Side-chain swaps in a minibinder against a DUF302 protein

The target is a DUF302 domain-containing protein, or possibly one domain of it, from a Thermoprotei archaeon.

Target sequence: MRITKTFSIKGDAEKVFDYLVEYFTFKLEFPYRIRRVIPYDIENIFIPKTIIFERGSGMASFTGARIEKCKTTLRVTLVLKPEGEVLVTCDYDVKTYGTSLASDIAILKKEAEDMVKYIVESGV

The binder is a helical miniprotein of 67 residues.

Starting sequence: VEEFLRGLSREELRSSFISFLRALLRELAESRARGGEDEEERERRYERIIDEYQRLYREAYREKERA

Computed backbone of the complex, before any changes:
């Protein structure tokens, strides 16, 4: 199952990064762990270009557990735009067997939307 | 390291982990600029560092939730 959502967030890019990491690693019922961070090649950029998050297990994917427990790779890409805008792309790769349910897709989309809400409410 | 983390509040653990990531990101960028190391081997090394420290932070954070 692959889901991609892109958001535009106006605010300080470093705060966006801080709150985004806080959200995915500490604030979820089923938190992610960080697998990898990928820097920009440009000096003086103090946020990552991409963060690779992982959660869940292949066993949960195989047994058809709740979608949040399934093996997931979440690729988050941060793009700095003019005028204090940060484009955040969340690319979900969820290991599932069989048909992707609309309810499962909605859960993941809501998770990404709630990330934006968390970031904005935290004070970007 | 574990004893230090146990002394932190949940808020302090979150802030400390983010500070760790920022420092690691800076070090990784500097390592890539220096060159002289296989890119895949560099990435695996930093993945191991992240995995080890993150495990310690998550254990300490989970301990605070039980308290």
């Amino acid at each position: 199952m692959r889901i991609t959502k892109t958001f535009s967030i106006k605010g300080d890019a470093e705060k966006v990064f801080d709150y985004l990491v806080e959200y995915f690693t500490f604030k979820l019922e089923f938190p992610y762990r960080i697998r990898r961070v990928i820097p920009y090649d440009i000096e003086n950029i103090f946020i990552p270009k991409t963060i690779i998050f992982e959660r869940g297990s292949g066993m949960a994917s195989f047994t058809g557990a709740r979608i949040e427990k399934c093996k997931t790779t979440l690729r988050v890409t941060l793009v700095l735009k003019p005028e204090g805008e940060v484009l955040v792309t969340c690319d979900y790769d969820v290991k599932t067997y069989g048909t992707s349910l609309a309810s499962d897709i909605a859960i993941l989309k809501k998770e990404a939307e709630d990330m934006v809400k968390y970031i904005v409410e935290s004070g970007v | 390291v574990e004893e230090f983390l146990r002394g932190l509040s949940r808020e302090e653990l979150r802030s400390s982990f983010i500070s760790f990531l920022r420092a690691l990101l800076r070090e990784l960028a500097e390592s890539r600029a220096r060159g002289g190391e296989d890119e895949e081997e560099r990435e695996r090394r930093y993945e191991r560092i992240i995995d080890e420290y993150q495990r310690l932070y998550r254990e300490a954070y989970r301990e605070k939730e039980r308290a």

The site on the target spans a helical stretch from E14 to F26, a strand from R33 to I38, and neighboring loops that include P31, Y32 and much of P39 to P48. The binder faces it with its second and third helices. Every structure and outcome here is a computer prediction, and none is measured. Each mutant is built on the best design so far, the incumbent, and compared with it. All swaps are in the binder.

Problem: Does A67Q help or harm predicted binding?

Solution: It helps. Position 67 is the tail of the binder, and neither alanine nor glutamine keeps steady contact with the target. Elsewhere, binder E47 settles against target R35, but the contacts offer no clear link between that shift and the swap. A67Q is carried forward.

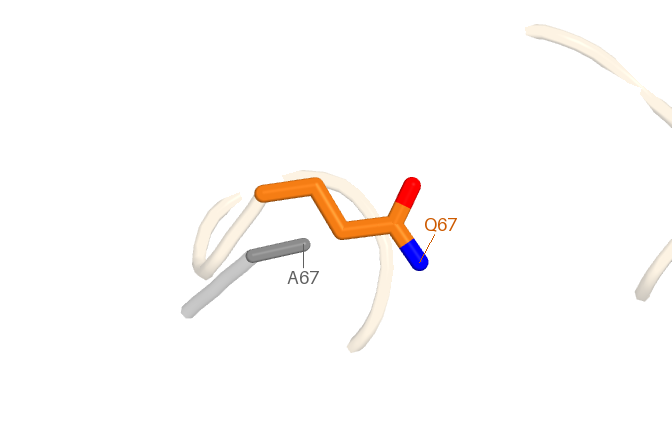
A67Q, with no target residue near enough to draw; close-ups show old side chains in gray, new ones in orange and target residues in blue. Throughout, dashed lines are the polar contacts of just the one model drawn; a bond that most other predictions lack is treated as absent in the text.

Problem: True or false: R58Q would impair predicted recognition of the target.

Solution: False; it stays about steady. In the third helix, R58 hydrogen-bonds to the backbone of target T25 and rests against P31. Glutamine keeps that bond and trades the P31 contact for a bond to the Y32 backbone, so a neutral donor seems to suffice. The incumbent stays.

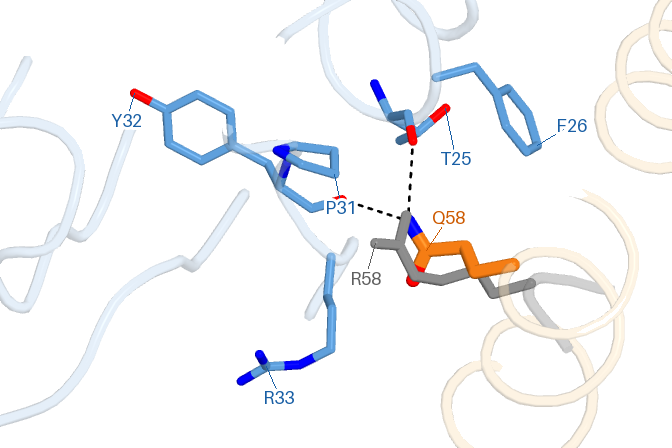
R58Q beside target T25, F26, P31, Y32 and R33.

Problem: Which is predicted to bind more tightly, the incumbent or a mutant with R14I, R32H and E43K?

Solution: The incumbent. Isoleucine at 14 still touches target E22 and F26 but cannot form arginine's salt bridge with E22. Binder H32 gives up the bridge to target D41 and the backbone bond to P39. Binder K43 loses contact with target R36, which now has the same charge. Lost charge pairing is a likely cause, though no single swap can be blamed.

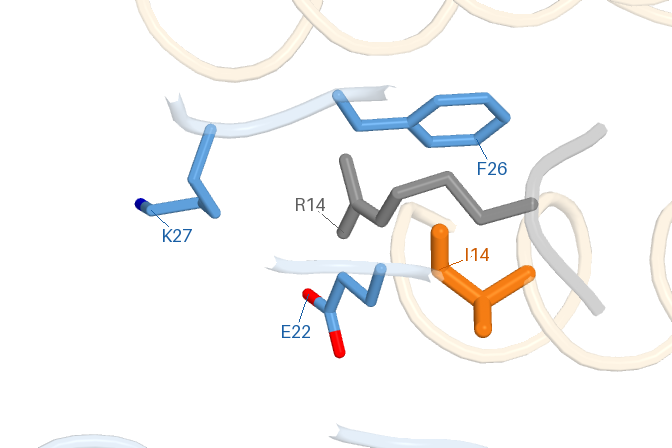
R14I beside target E22, F26 and K27.

Problem: Does a mutant with L28K, A29S and E43M outperform the incumbent in predicted binding?

Solution: No, it underperforms badly, and no reliable bound arrangement emerges. In the incumbent, L28 lies against target V37 and P39, A29 touches P39, and binder E43 pairs with target R36. A charged lysine on that nonpolar patch is a plausible problem, but the effects cannot be separated.

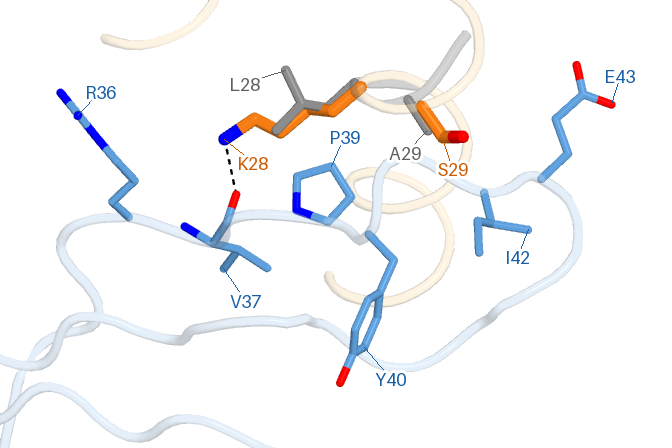
L28K and A29S near target R36, V37, P39, Y40, I42 and E43.

Problem: Does Q54L reduce the binder's predicted affinity?

Solution: Yes, greatly. Q54, in the third helix, lies along target R33 and I34 and hydrogen-bonds to the I34 backbone. Leucine cannot make that bond and sits against T25, F26 and R33 instead. Binder D51 gains a salt bridge with target R33, while binder R32 loses its bridge to D41. This lone swap suggests that the glutamine anchors the helix to the target's strand, a job that added nonpolar contact does not replace.

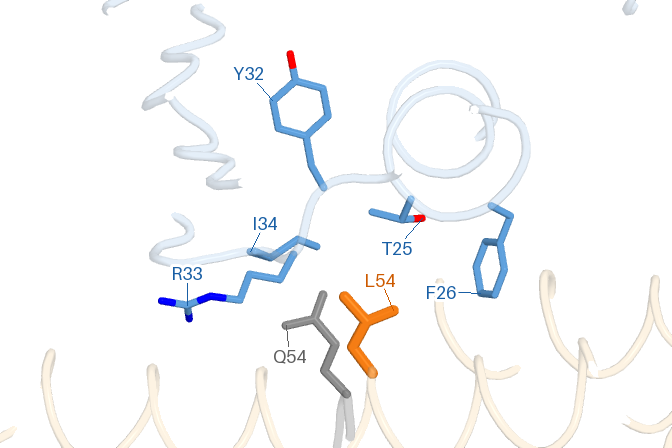
Q54L beside target T25, F26, Y32, R33 and I34.

Problem: Is the target predicted to be bound less tightly after I18T, L24E and R58N?

Solution: Yes, far less tightly. Binder T18 keeps its contact with target D18 and adds V21. Binder L24 only grazes target V37, and glutamate there makes no lasting contact. N58 touches target F26 but loses the backbone bond to T25. A charge near V37 or the shorter reach at 58 may be costly, but the contacts do not clearly account for so large a drop.

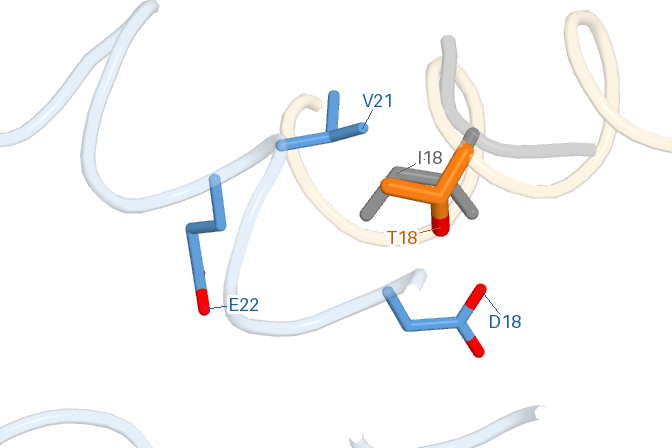
I18T beside target D18, V21 and E22.

Problem: Does L21R help or harm predicted binding?

Solution: It harms it severely, leaving the complex without a dependable model. L21 projects from the second helix onto target V21 and I34, in the nonpolar middle of the site. Arginine would probably have to bury its charge there. As the only swap, it marks position 21 as sensitive.

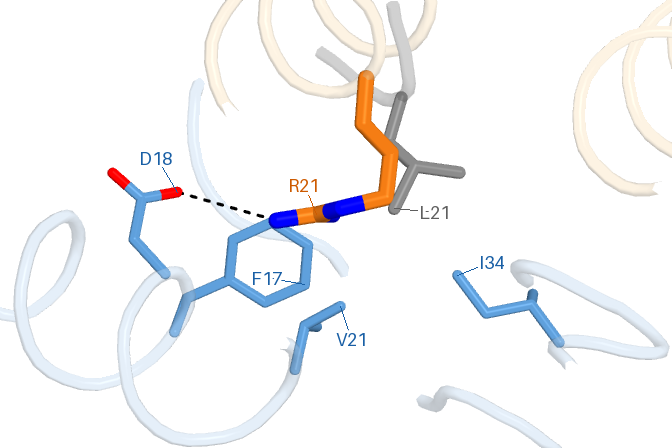
L21R beside target F17, D18, V21 and I34.

Problem: True or false: L28I with I50V would impair predicted recognition.

Solution: False; there is little change. Binder I28 keeps target P39 but lets go of V37, which binder L24 now covers. Binder V50 still reaches target I34. Other small gains and losses appear to cancel, suggesting that both positions accept a similar aliphatic side chain. Neither swap is kept.

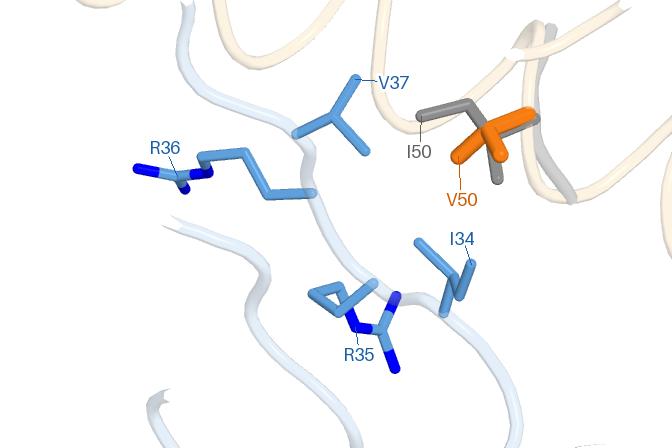
I50V beside target I34, R35, R36 and V37.

Problem: Which is predicted to bind more tightly, the R14K and E47K mutant or the incumbent?

Solution: The incumbent does. Binder K14 preserves the salt bridge with target E22, although it no longer lies against K27. In the third helix, E47 pairs with target R35 and R36, whereas K47 merely brushes R35. Reversing the charge opposite these arginines is the likelier cause, though it is not tested alone.

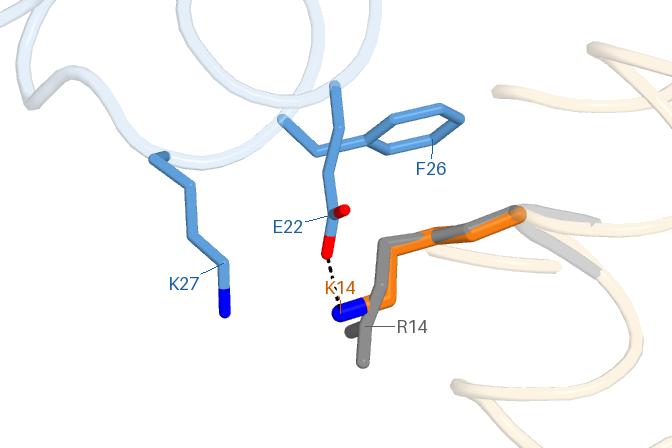
R14K beside target E22, F26 and K27.

Problem: Does a mutant with A29K and E47D outperform the incumbent in predicted binding?

Solution: Yes, it does. Binder A29 touches only target P39. Lysine reaches further into that loop, meeting target E43 and hydrogen-bonding to the backbone of I42 and I45; its amine is well suited to backbone carbonyls. Binder D47 retains the salt bridges with target R35 and R36. The new loop bonds may explain the gain, even though binder R32 loses its bond to P39, but the credit belongs to the pair. Both swaps join the incumbent.

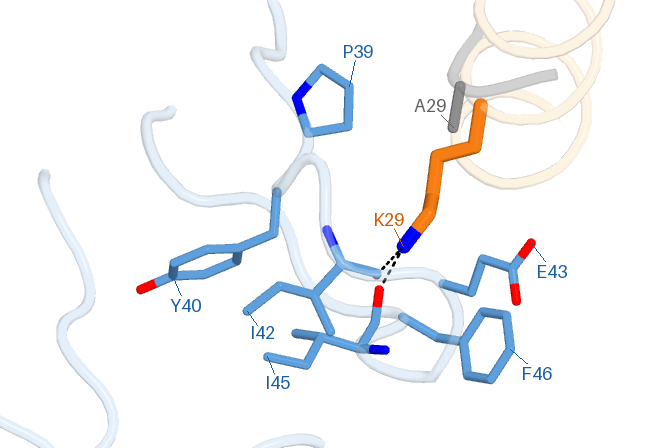
A29K beside target P39, Y40, I42, E43, I45 and F46.

Problem: Do L25F and E43V reduce predicted affinity?

Solution: Yes, they reduce it. Binder F25 keeps leucine's contacts with target P39, F46, I47 and P48 and adds V37, but binder L28 comes away from P39. Binder V43 touches target R36 without glutamate's salt bridge. The ring may crowd its neighbors, or valine may serve R36 poorly. Either way, broader contact at 25 does not ensure a better design.

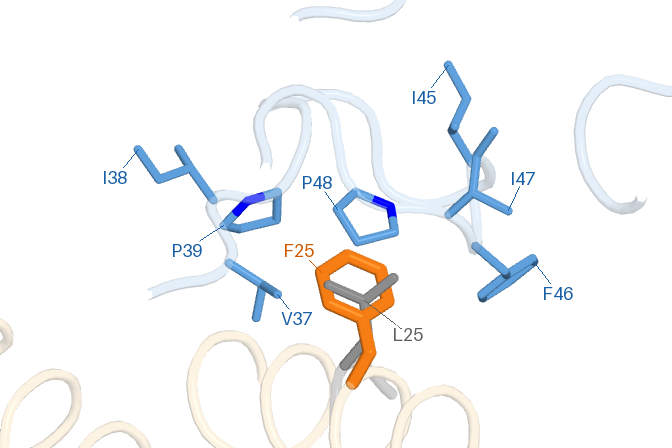
L25F beside target V37, I38, P39, I45, F46, I47 and P48.

Problem: Is the target predicted to be bound less tightly after F17I and L28E?

Solution: Yes, much less, with no trustworthy placement of the binder. The ring of binder F17 normally spans target V21, F26 and I34, which isoleucine may be too small to do. Glutamate at 28 would set a charge against target P39. Either could be responsible, though both charged replacements of L28 have now come with an uncertain complex.

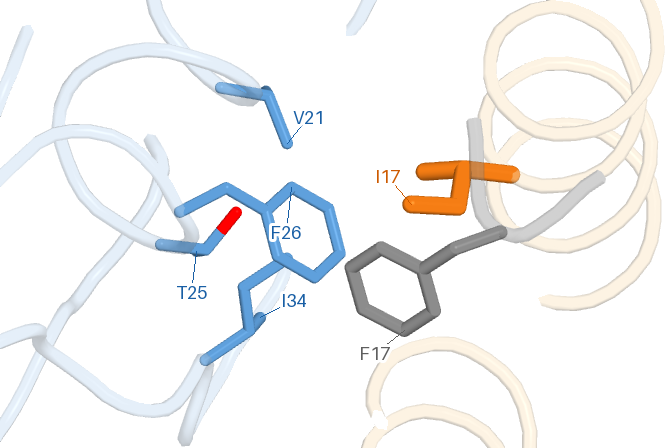
F17I beside target V21, T25, F26 and I34.

Problem: Do L25V, R26V and E43M together help or harm predicted binding?

Solution: They help. Binder V25 keeps target F46 and P48 while releasing P39 and I47, and V26 touches F46 as arginine does. Binder M43 stretches along target R36 to I38, and binder E40 takes over the salt bridge with R36. Binder L21 also gains target F17, and K29 gains F46, so the surfaces may be seating more snugly. E43M does well in this company, so its earlier appearance beside L28K and A29S is no verdict on methionine. All three swaps are carried forward.

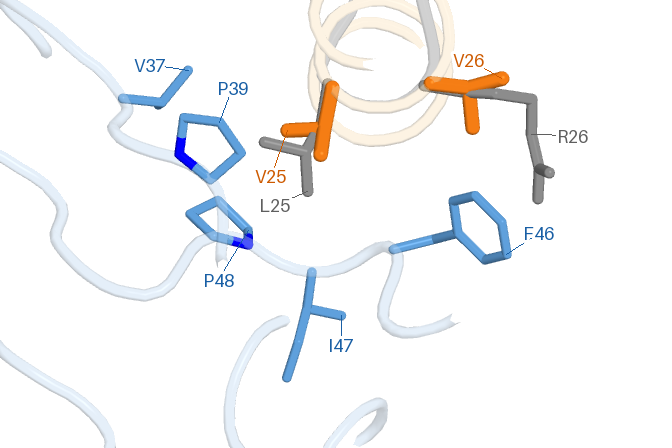
L25V and R26V near target V37, P39, F46, I47 and P48.

Problem: True or false: R22K, V26R and E65K would impair predicted recognition.

Solution: False; it holds roughly level. Binder K22 loses the backbone bond to target E14 but keeps the salt bridges with E14 and D18 and touches target F17. Binder R26 still meets target F46, and position 65 makes no steady contact either way. Restoring arginine at 26 without evident cost hints that R26V is not the main source of the previous gain. The incumbent is unchanged.

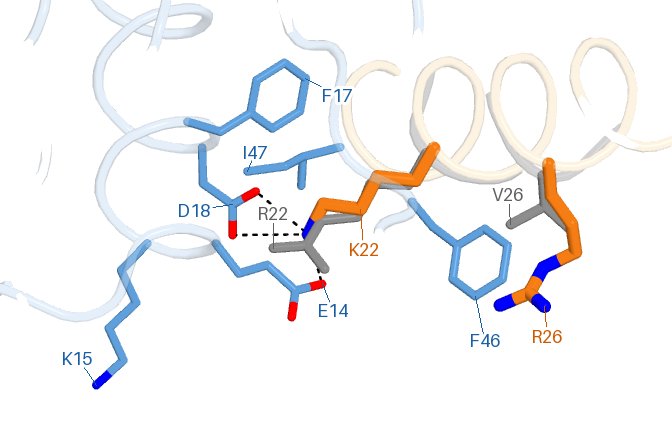
R22K and V26R near target E14, K15, F17, D18, F46 and I47.

Problem: Which is predicted to bind more tightly, the incumbent or a mutant with R14F, M43T and D47N?

Solution: The incumbent, by a wide margin. Binder F14 touches target E22 and F26 but forms no salt bridge. Binder T43 falls short of target I38, and N47 only skims target R35 and R36. Binder E40 loses its bridge too, leaving R36 without an acidic partner. The combined loss of charge pairs probably drives the decline.

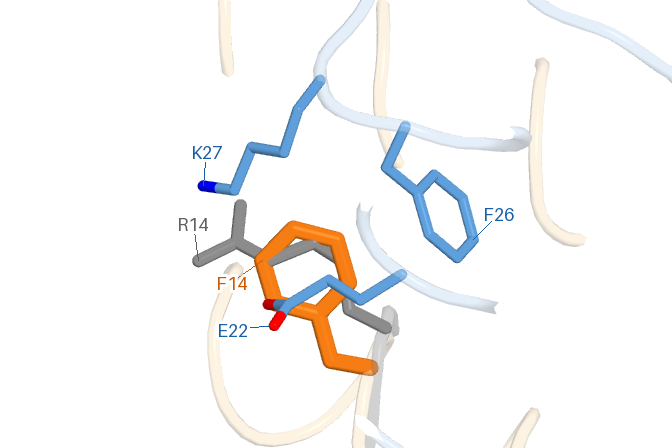
R14F beside target E22, F26 and K27.

Problem: Does a mutant with R22G and Q54I outperform the incumbent in predicted binding?

Solution: No, it does far worse, and its position on the target is unresolved. Glycine cannot replace the salt bridges from binder R22 to target E14 and D18, and it tends to weaken helices. Isoleucine at 54, like leucine, cannot hydrogen-bond to the target's I34 backbone. Either loss might be enough.

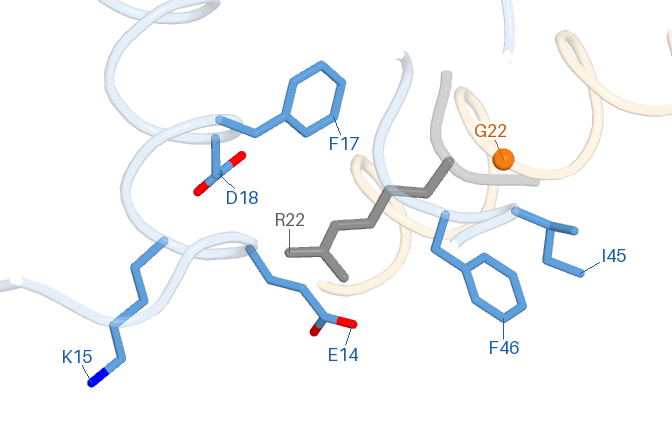
R22G near target E14, K15, F17, D18, I45 and F46.

Problem: Does R58Q, made on the present incumbent, reduce predicted affinity?

Solution: No, it leaves it much as it is. Here binder R58 only grazes target T25, P31, Y32 and R33, and glutamine is just as lightly engaged with Y32 and R33. The position appears peripheral, and the swap is not kept.

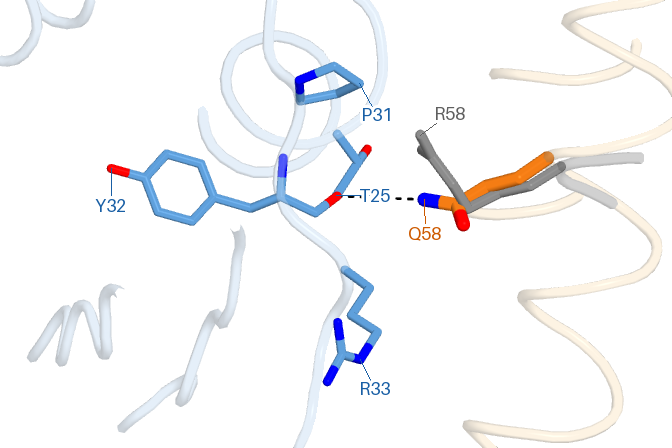
R58Q near target T25, P31, Y32 and R33.

The best design carries L25V, R26V, A29K, E43M, E47D and A67Q. It is predicted to bind far better than the start, and its interface is modelled with confidence.

Final sequence: VEEFLRGLSREELRSSFISFLRALVVELKESRARGGEDEEERMRRYDRIIDEYQRLYREAYREKERQ

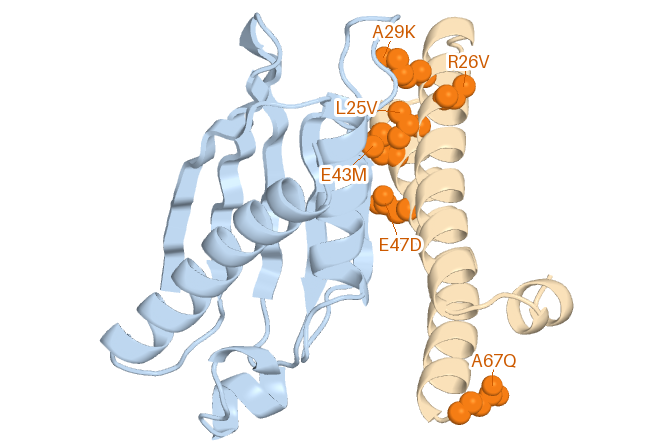
The final complex, with the target in pale blue, the binder in pale orange and side chains that differ from the start as orange spheres.

The predictions favor a nonpolar center on the binder. F17, L21 and I50 cover the patch formed by target V21, F26 and I34, with Y61 also resting on F26. Modest aliphatic side chains at binder 25 and 28 suit target F46, P48 and P39. Binder Q54, bonded to the I34 backbone, has the clearest support among the polar contacts, because a lone swap tests it.

Around that center, the predictions favor complementary charge: binder R14 opposite target E22, arginine or lysine at 22 opposite E14 and D18, R32 opposite D41, and an acid at 47 opposite R36. They also favor binder K29 reaching the target's loop backbone and M43 lying along R36 and I38, with binder E40 supplying a salt bridge. Most of these preferences come from combined swaps and are less certain. Binder 26 and 65 appear tolerant, and 58 accepts glutamine.

The changes to avoid, on these predictions, are arginine at binder 21 and a nonpolar replacement at 54. Charge at 28, a smaller residue at 17, a bulky ring at 25, and loss of the native charge at 14, 22 or 47 are also suspect.